# Mutating a minibinder against 2-aminophenol 1,6-dioxygenase

The target is the alpha subunit of 2-aminophenol 1,6-dioxygenase from Comamonas testosteroni.

Target sequence: TVVSAFLVPGTPLPQLKPEVPSWGQLAAATERAGKALAASRPDVVLVYSTQWLAVLDQQWLTRPRSEGVHVDENWYEFGDLAYDIRADTALAEACVTSSPLHGVHARGVNYDGFPIDTGTITACTLMGIGTDAFPLVVGSNNLYHSGEITEKLAALAVDCAKDQNKRVAVVGVGGLSGSLFREEIDPREDRIANEEDDKWNRRVLKLIEAGDVSALREAMPVYAKEARVDMGFKHLHWILGALKGKFSGANVLGYGPSYGSGAAVIEFRL

Starting binder sequence: GVEEIAKKLEEYSAPYNPYVQYVIKQIAEELKKLAEEGGTYKDMAKVLEKLIEILENQFAIGGTLKKVLEFVKGLVEEEEQ

A model of the two together, with the target as the first chain:
């Protein structure tokens, strides 16, 4: 049973420099989402981060504990990202086994030193997940998978959790509009790179708030293309797949820029 | 050949962080698989170009992944000629 669902930013800037007001409010909103997640009392959190870049096969994190210090290849000048993440290995292995039954080649990743992506790390840190109390199943962003395949993967993960009698929280990690400033900016002057991106982001957020899934699905392909949405908005596809395309509305807890890109924190109402 | 291109991808990723190395190793494996299936250097250049395009919004001011991919695409295009 899915008990809660959230969309949160994958950018580490809110975590690394919360003293920047626009980034700090995203961090605070993500922390609030984490409290709401905890209140829903899940046994496991199903996480998809657009930043876990996979090329071959679907990958599922089957390593029981992943710890280290990650250096983001874009934002390293703002600091490093320490992590210590727990996975639900029984559920992750079930996802590996189930994926080919749904036509998706898959593997588990469990080797020493497997690097966890920025999006997964920062979501875990700010939401307080990936702990013993809230262990994860993390699915990769295979760069060749469509939104439709991504929805199928989320749905099969929920089905696997149901077979194991587990309560599930679903988290999609990634951004909205994807245009980035390519030169150094003053962080206090950060903004959405384009007014048209900001308009698109706000329109889609209103559709999500309203729970208008039909209108949302109609808008998603145009939005993803015109606003260059992070990985085609597959992190929303992950959430839609897990919810079987049904939710009654949402609360947008935060919205703001991340070096030109758009970022939001969304708590879905089931 | 193809093994040399795959090796160059891995060699040029070596001084970077483990995450970049992980992504590059997957791309090298894809190119090796493409070659085993009869792919040409033209096919490899198309794969690299597509990946660069998909990853456009993952590249920022410190991004090294784009630098590695574009360098290797150039090597592949030289081999095609």
């Amino acid at each position: 049973t899915v008990v809660s669902a959230f969309l949160v930013p994958g950018t580490p800037l809110p975590q690394l420099k919360p003293e920047v007001p626009s980034w700090g409010q995203l961090a605070a909103a993500t922390e609030r989402a984490g409290k709401a997640l905890a209140a829903s009392r899940p046994d496991v959190v199903l996480v998809y981060s657009t930043q876990w870049l996979a090329v071959l096969d679907q990958q599922w994190l089957t390593r029981p504990r992943s710890e280290g210090v990650h250096v983001d290849e874009n934002w390293y000048e703002f600091g490093d990202l320490a992590y210590d993440i727990r996975a639900d290995t029984a559920l992750a292995e079930a996802c590996v086994t189930s994926s080919p039954l749904h036509g998706v080649h898959a593997r588990g990743v469990n080797y020493d030193g497997f690097p966890i992506d920025t999006g997964t790390i920062t979501a875990c840190t700010l939401m307080g997940i990936g702990t013993d109390a809230f262990p994860l199943v993390v699915g990769s962003n295979n760069l060749y998978h469509s939104g439709e395949i991504t929805e199928k993967l989320a749905a099969l993960a929920v089905d696997c959790a149901k077979d194991q009698n587990k309560r599930v929280a679903v988290v999609g990690v990634g951004g909205l509009s994807g245009s980035l400033f390519r030169e150094e900016i003053d962080p206090r002057e950060d903004r959405i790179a384009n007014e048209e991106d900001d308009k698109w982001n706000r329109r889609v957020l209103k559709l999500i708030e309203a729970g208008d899934v039909s209108a949302l699905r109609e808008a998603m392909p145009v939005y993803a293309k015109e606003a260059r949405v992070d990985m085609g908005f597959k992190h929303l596809h992950w959430i839609l797949g897990a919810l079987k395309g049904k939710f009654s509305g949402a609360n947008v807890l935060g919205y703001g820029p991340s070096y030109g890109s758009g970022a939001a924190v969304i708590e879905f109402r089931l | 050949g193809v093994e040399e291109i795959a090796k160059k991808l891995e060699e040029y990723s070596a001084p970077y962080n483990p995450y970049v190395q992980y992504v590059i190793k997957q791309i090298a494996e894809e190119l090796k698989k493409l070659a085993e299936e009869g792919g040409t250097y033209k096919d490899m250049a198309k794969v690299l170009e597509k990946l660069i395009e998909i990853l456009e919004n993952q590249f920022a001011i410190g991004g090294t992944l784009k630098k590695v991919l574009e360098f290797v695409k150039g090597l592949v295009e030289e081999e095609e000629q």

All structures and binding outcomes here are computed predictions, not measurements.

1. In binder helix 2, Tyr22 rests against target Trp52, Phe114 and Pro115 and hydrogen-bonds to Trp52 and Gln59. Binder loop residue Asn57 grazes target Arg228. Does Tyr22Arg/Asn57Thr hurt predicted binding?

Result: Yes, severely, so the starting design remains the parent. The candidate cannot be placed reliably on the target. Arginine may suit the nonpolar patch poorly, but neither mutation is tested alone.

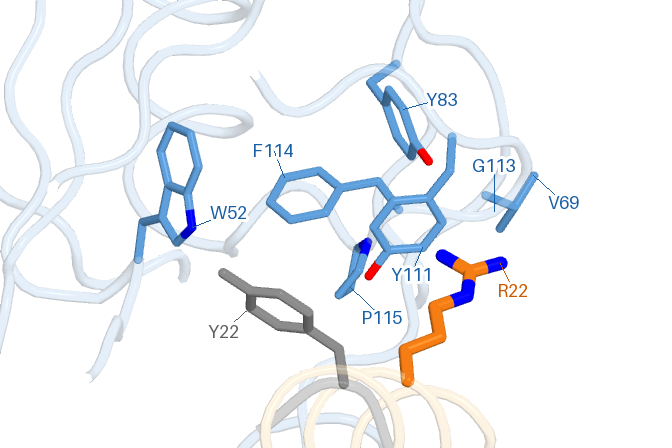
Tyr22Arg near target Trp52, Phe114 and Pro115, with the old side chain gray, the new one orange and target residues blue. Throughout, dashed lines are the polar contacts of just the one model drawn; the description keeps to bonds found in a majority of the models.

2. In helix 2, Glu29 touches target Leu56, while Glu30 meets target Val55, Leu56 and Tyr144, hydrogen-bonding to the last. What is the expected binding outcome of Glu29Asn/Glu30Pro?

Result: Probably greatly diminished binding; the parent stays. Asn29 hardly reaches target Leu56, and Pro30 loses target Tyr144. Proline also lacks the backbone NH that a helix relies on, a likely added cost.

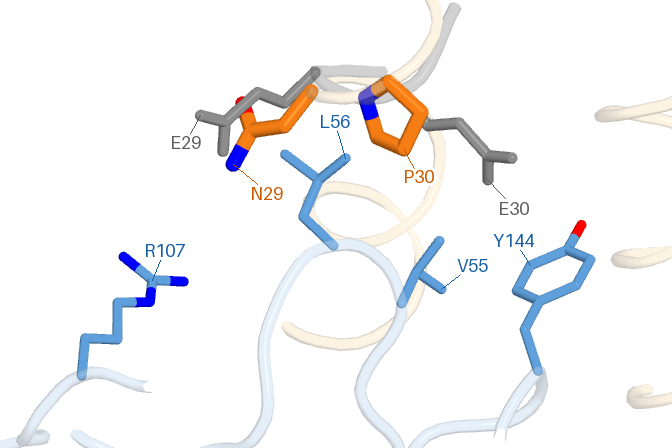
Glu29Asn/Glu30Pro with target Val55, Leu56, Arg107 and Tyr144.

3. Gln26, in helix 2, hydrogen-bonds to target Gln59 and the backbone of Leu53 and Val55, and lies against Ala54 and Val55. Would Gln26Met be predicted to bind more weakly than the parent, or more strongly?

Result: Probably neither; they are roughly equal, and the parent is kept. Met26 contacts target Leu53, Ala54 and Val55, and binder Tyr22 gains a hydrogen bond to the Leu53 backbone. These may offset the lost glutamine bonds.

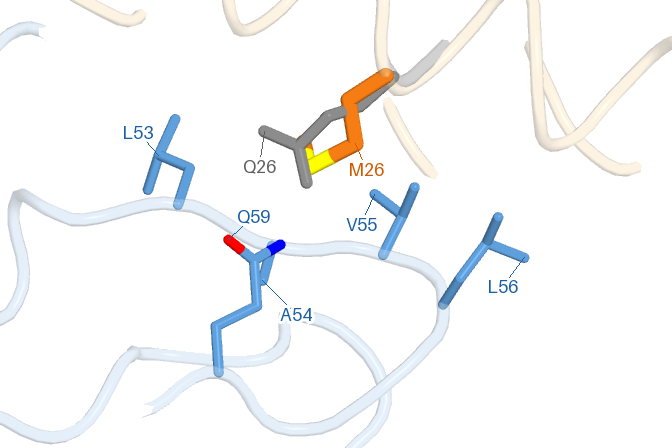
Gln26Met with target Leu53, Ala54, Val55 and Gln59.

4. Gln26Leu/Gly62Ser replaces the same glutamine, plus a helix 4 glycine with no lasting target contact. Statement: this pair would impair recognition of the target. True?

Result: Not true; predicted recognition stays steady, and the parent is retained. Leu26 touches only target Ala54, but binder Glu29 gains a salt bridge to target Arg107, and binder Tyr22 again bonds to the target backbone. The glutamine's bonds appear replaceable.

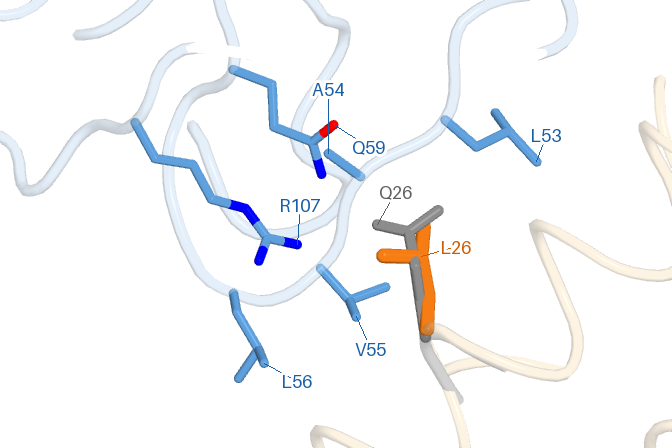
Gln26Leu with target Ala54, Val55, Gln59 and Arg107.

5. Tyr19, in helix 2, hydrogen-bonds to the backbone of target Gln51 and Leu53 and contacts Leu53, Pro115 and Asp117. Ala60, in helix 4, touches target Asn74 and bonds to it through its backbone. Is predicted binding gained or reduced with Tyr19Glu/Ala60Tyr?

Result: Neither; it is about unchanged, and the pair is dropped. Glu19 meets target His70 and Asp117, close to the like charge of Asp72. Tyr60 reaches target Leu180 and hydrogen-bonds to Ser261, so a gain there may mask a loss at position 19.

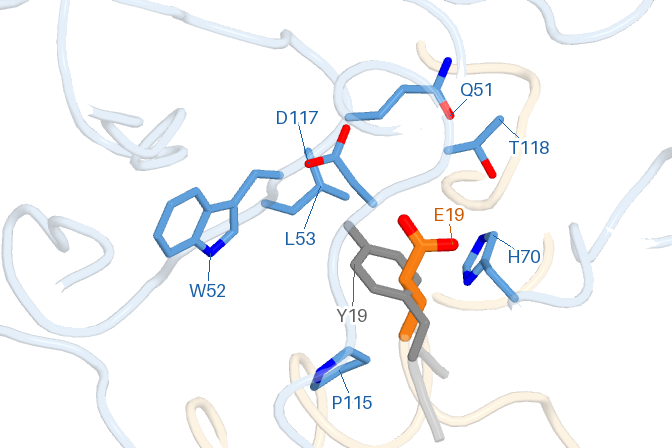
Tyr19Glu with target Gln51, Leu53, His70 and Asp117.

6. Ile27, in helix 2, only brushes target Val55, and the binder's terminal Gln81 makes no stable contact. Categorise the prediction for Ile27Val/Gln81Ser: affinity-enhancing, affinity-reducing or affinity-neutral?

Result: Affinity-enhancing, as modelled, and this candidate becomes the parent. Neither new residue adds a contact, though binder Gln26 now meets target Leu56 and binder Leu51 meets target Leu143. The smaller valine may let the helices settle differently, but the cause is unclear.

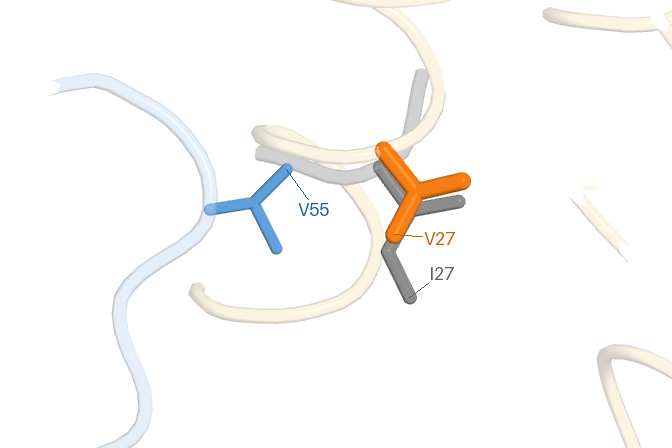
Ile27Val beside target Val55.

7. Val27 skims target Val55, and Lys50 in helix 3 leans on target Tyr144. Binder loop residue Gln58 hydrogen-bonds to target Asp230 and touches Met231. Does Val27Tyr/Lys50Val/Gln58Tyr hurt predicted binding?

Result: Yes, by a wide margin, and the parent stands. Tyr27 reaches target Val55 and Leu143, and Tyr58 adds hydrogen bonds to target Thr50 and Asn74, but Val50 nearly loses target Tyr144. Binder Gln26 and Glu30 also shed contacts, suggesting that the large rings disturb the surrounding fit.

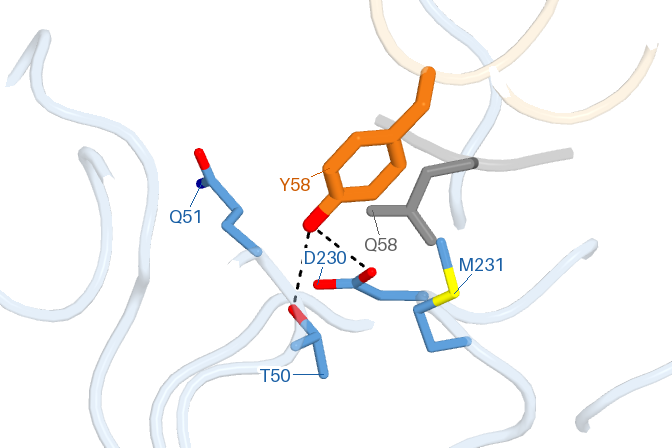
Gln58Tyr with target Thr50, Gln51, Asp230 and Met231.

8. Leu55, in helix 3, sits against target Leu143. Phe59, in helix 4, contacts target Thr11, Leu180 and Ser261. What is the expected binding outcome of Leu55Glu/Phe59Ala?

Result: Probably much diminished binding; the candidate is discarded. Glu55 holds no steady contact, and Ala59 reaches only target Gly178. Lost hydrophobic burial is the likely cause, though each mutation's share is unknown.

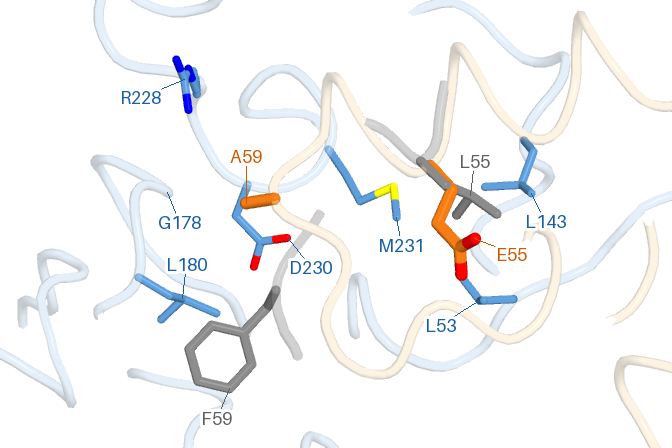
Leu55Glu/Phe59Ala with target Leu53, Leu143, Gly178 and Leu180.

9. Gly62, in helix 4, still has no regular partner on the target. Would Gly62Ala be predicted to bind more weakly than the parent, or more strongly?

Result: More strongly, most likely, and it becomes the parent. Ala62 has no steady contact either, but new interactions link binder Asn17, Leu55 and Asn57 to target Glu73, Leu53 and Gly178, respectively. Alanine favors helices more than glycine does and may steady this region.

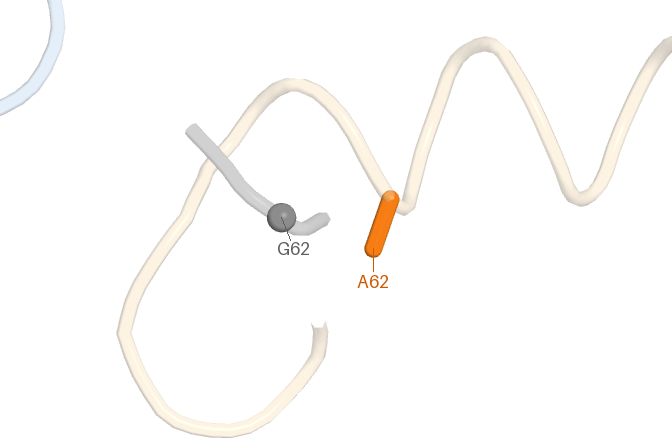
Gly62Ala, with the old binder laid onto the new pose and no target residue near enough to draw.

10. Binder loop residue Tyr16 touches target Glu73, while Gln26 retains its bonds to target Leu53, Val55 and Gln59. Statement: Tyr16Arg/Gln26Trp would impair recognition of the target. True?

Result: Not true; modelled recognition holds level, and the parent is unchanged. Arg16 finds no lasting partner, while Trp26 lies against target Leu56 and Arg107. Position 26 again seems tolerant, even of a bulky ring.

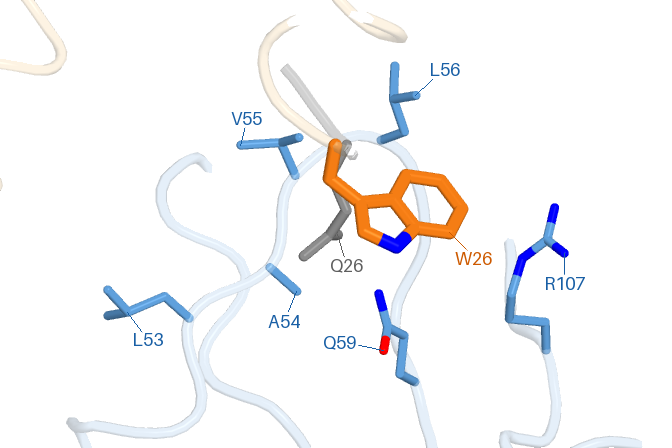
Gln26Trp with target Leu53, Leu56, Gln59 and Arg107.

11. Glu30, in helix 2, contacts target Val55, Leu56 and Tyr144 and hydrogen-bonds to that tyrosine. Is predicted binding gained or reduced with Glu30Leu?

Result: Reduced, so the parent stays. Leu30 touches only target Tyr144 and cannot make the glutamate's hydrogen bond. Farther away, binder Asn17 loses its bonds to target Val71 and Glu73. In this background, leucine apparently packs too little to repay those losses.

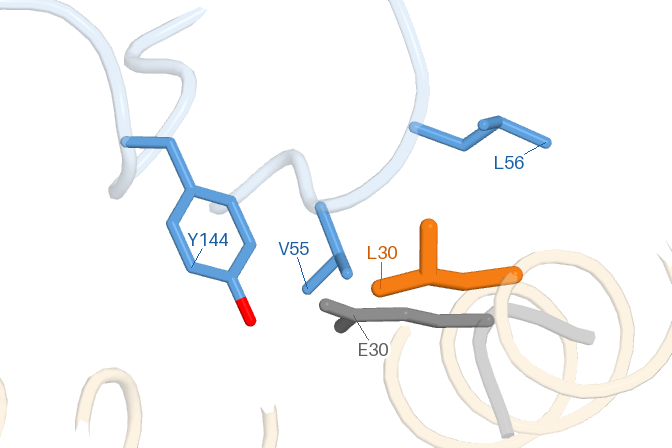
Glu30Leu with target Val55, Leu56 and Tyr144.

12. In this parent, loop residue Gln58 hydrogen-bonds to target Asn74 and Gly178 and touches Leu180. Categorise the prediction for Gln58Phe: affinity-enhancing, affinity-reducing or affinity-neutral?

Result: Strongly affinity-reducing, as computed, and it is not kept. Phe58 gives up those partners for target Met231 and Gly232, while binder Ile54 and Leu55 lose packing. An aromatic ring here may displace the loop, which would also fit candidate 7.

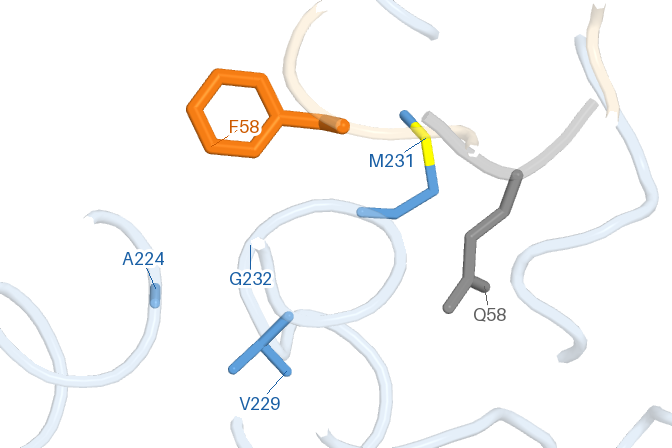
Gln58Phe near target Met231 and Gly232, with the old binder laid onto the new pose.

13. Along helix 2, Tyr19 bonds to the backbone of target Gln51 and Leu53, Tyr22 to target Trp52 and Gln59, and Glu30 to target Tyr144. Does Tyr19Arg/Tyr22Gln/Glu30Leu hurt predicted binding?

Result: No, it helps, and all three mutations enter the parent. Arg19 forms a salt bridge with target Glu73, keeping the Gln51 bond and packing against His70, Pro115 and Asp117. Gln22 still touches target Phe114 and Pro115, and Leu30 now spans target Val55, Leu56 and Tyr144. A positive charge at 19 plausibly suits its acidic surroundings, but the credit cannot be divided. Since Glu30Leu alone is unfavorable, its partners either change its fit or outweigh its cost.

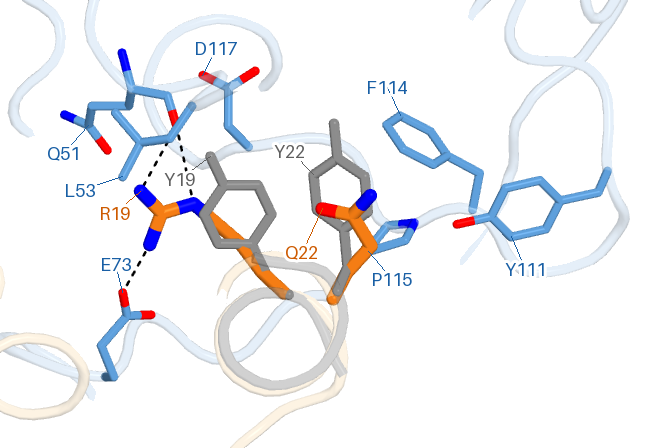
Tyr19Arg/Tyr22Gln with target Gln51, Glu73, Phe114, Pro115 and Asp117.

14. Arg19, in helix 2, pairs with target Glu73 and bonds to the Gln51 backbone. What is the expected binding outcome of Arg19Phe?

Result: Probably diminished binding, so arginine stays. Phe19 touches only target Asp117, and binder Asn17 loses its bonds to target Val71 and Glu73. This single mutation suggests that arginine's charge and hydrogen bonding offer something bulk alone cannot.

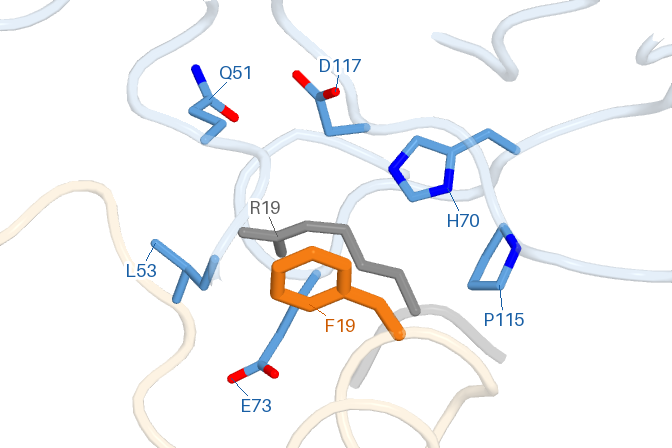
Arg19Phe with target Gln51, His70, Glu73 and Asp117.

15. Binder loop residue Asn17 bonds to target Val71 and Glu73, and Val20 in helix 2 touches that glutamate. Binder Glu56, in another loop, forms a salt bridge with target Arg228 and a backbone bond to Arg182. Would Asn17Tyr/Val20Tyr/Glu56Tyr be predicted to bind more weakly than the parent, or more strongly?

Result: More weakly, most likely; the parent is kept. The tyrosines still reach all these partners, but Asn17's hydrogen bonds and Glu56's salt bridge disappear. The new packing and hydrogen bonds seem an inadequate exchange.

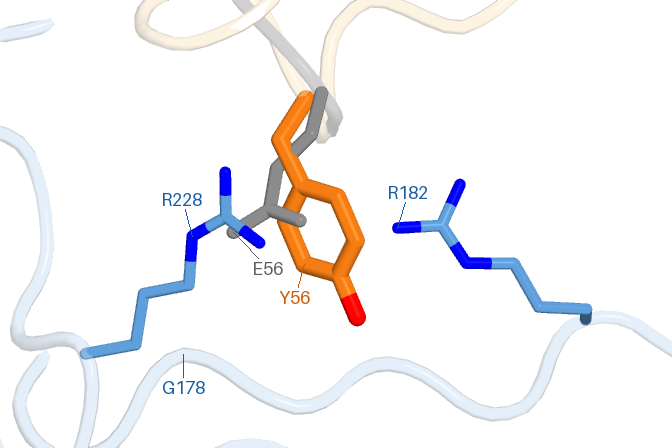
Glu56Tyr with target Gly178, Arg182 and Arg228.

The best design is candidate 13, predicted to bind far better than the start, with a confidently modelled interface. It carries Tyr19Arg/Tyr22Gln/Ile27Val/Glu30Leu/Gly62Ala/Gln81Ser.

Final binder sequence: GVEEIAKKLEEYSAPYNPRVQQVIKQVAELLKKLAEEGGTYKDMAKVLEKLIEILENQFAIAGTLKKVLEFVKGLVEEEES

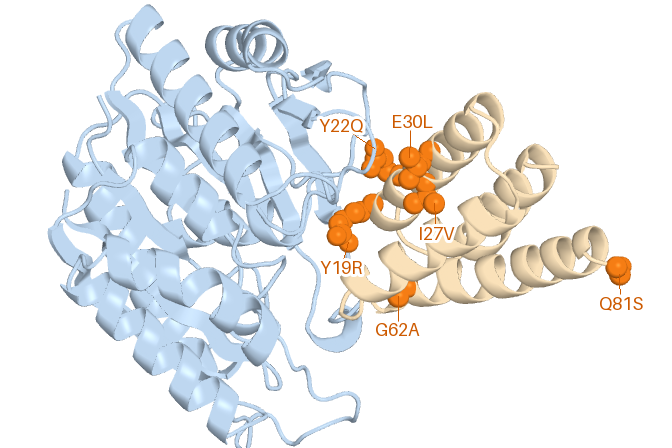
The final complex, with the target pale blue, the binder pale orange and side chains that differ from the start as orange spheres.

The predictions favor a binder that meets target Glu73 with polar partners, Asn17 and Arg19, and target Arg228 with an acid, Glu56. They favor hydrophobic side chains at binder positions 23, 54, 55 and 59, which together cover target Leu53, Leu143, Leu180 and Met231. Binder Gln22 lies on target Phe114 and Pro115, and binder Leu30 on target Val55, Leu56 and Tyr144, though both are supported only in combination with Arg19. Alanine is preferred over glycine at 62, while position 26 accepts varied side chains. The predictions argue against phenylalanine at 19 or 58 and, on the less direct evidence of combined mutations, against arginine at 22, proline at 30, tyrosine at 58 and loss of the large hydrophobic side chains at 55 and 59.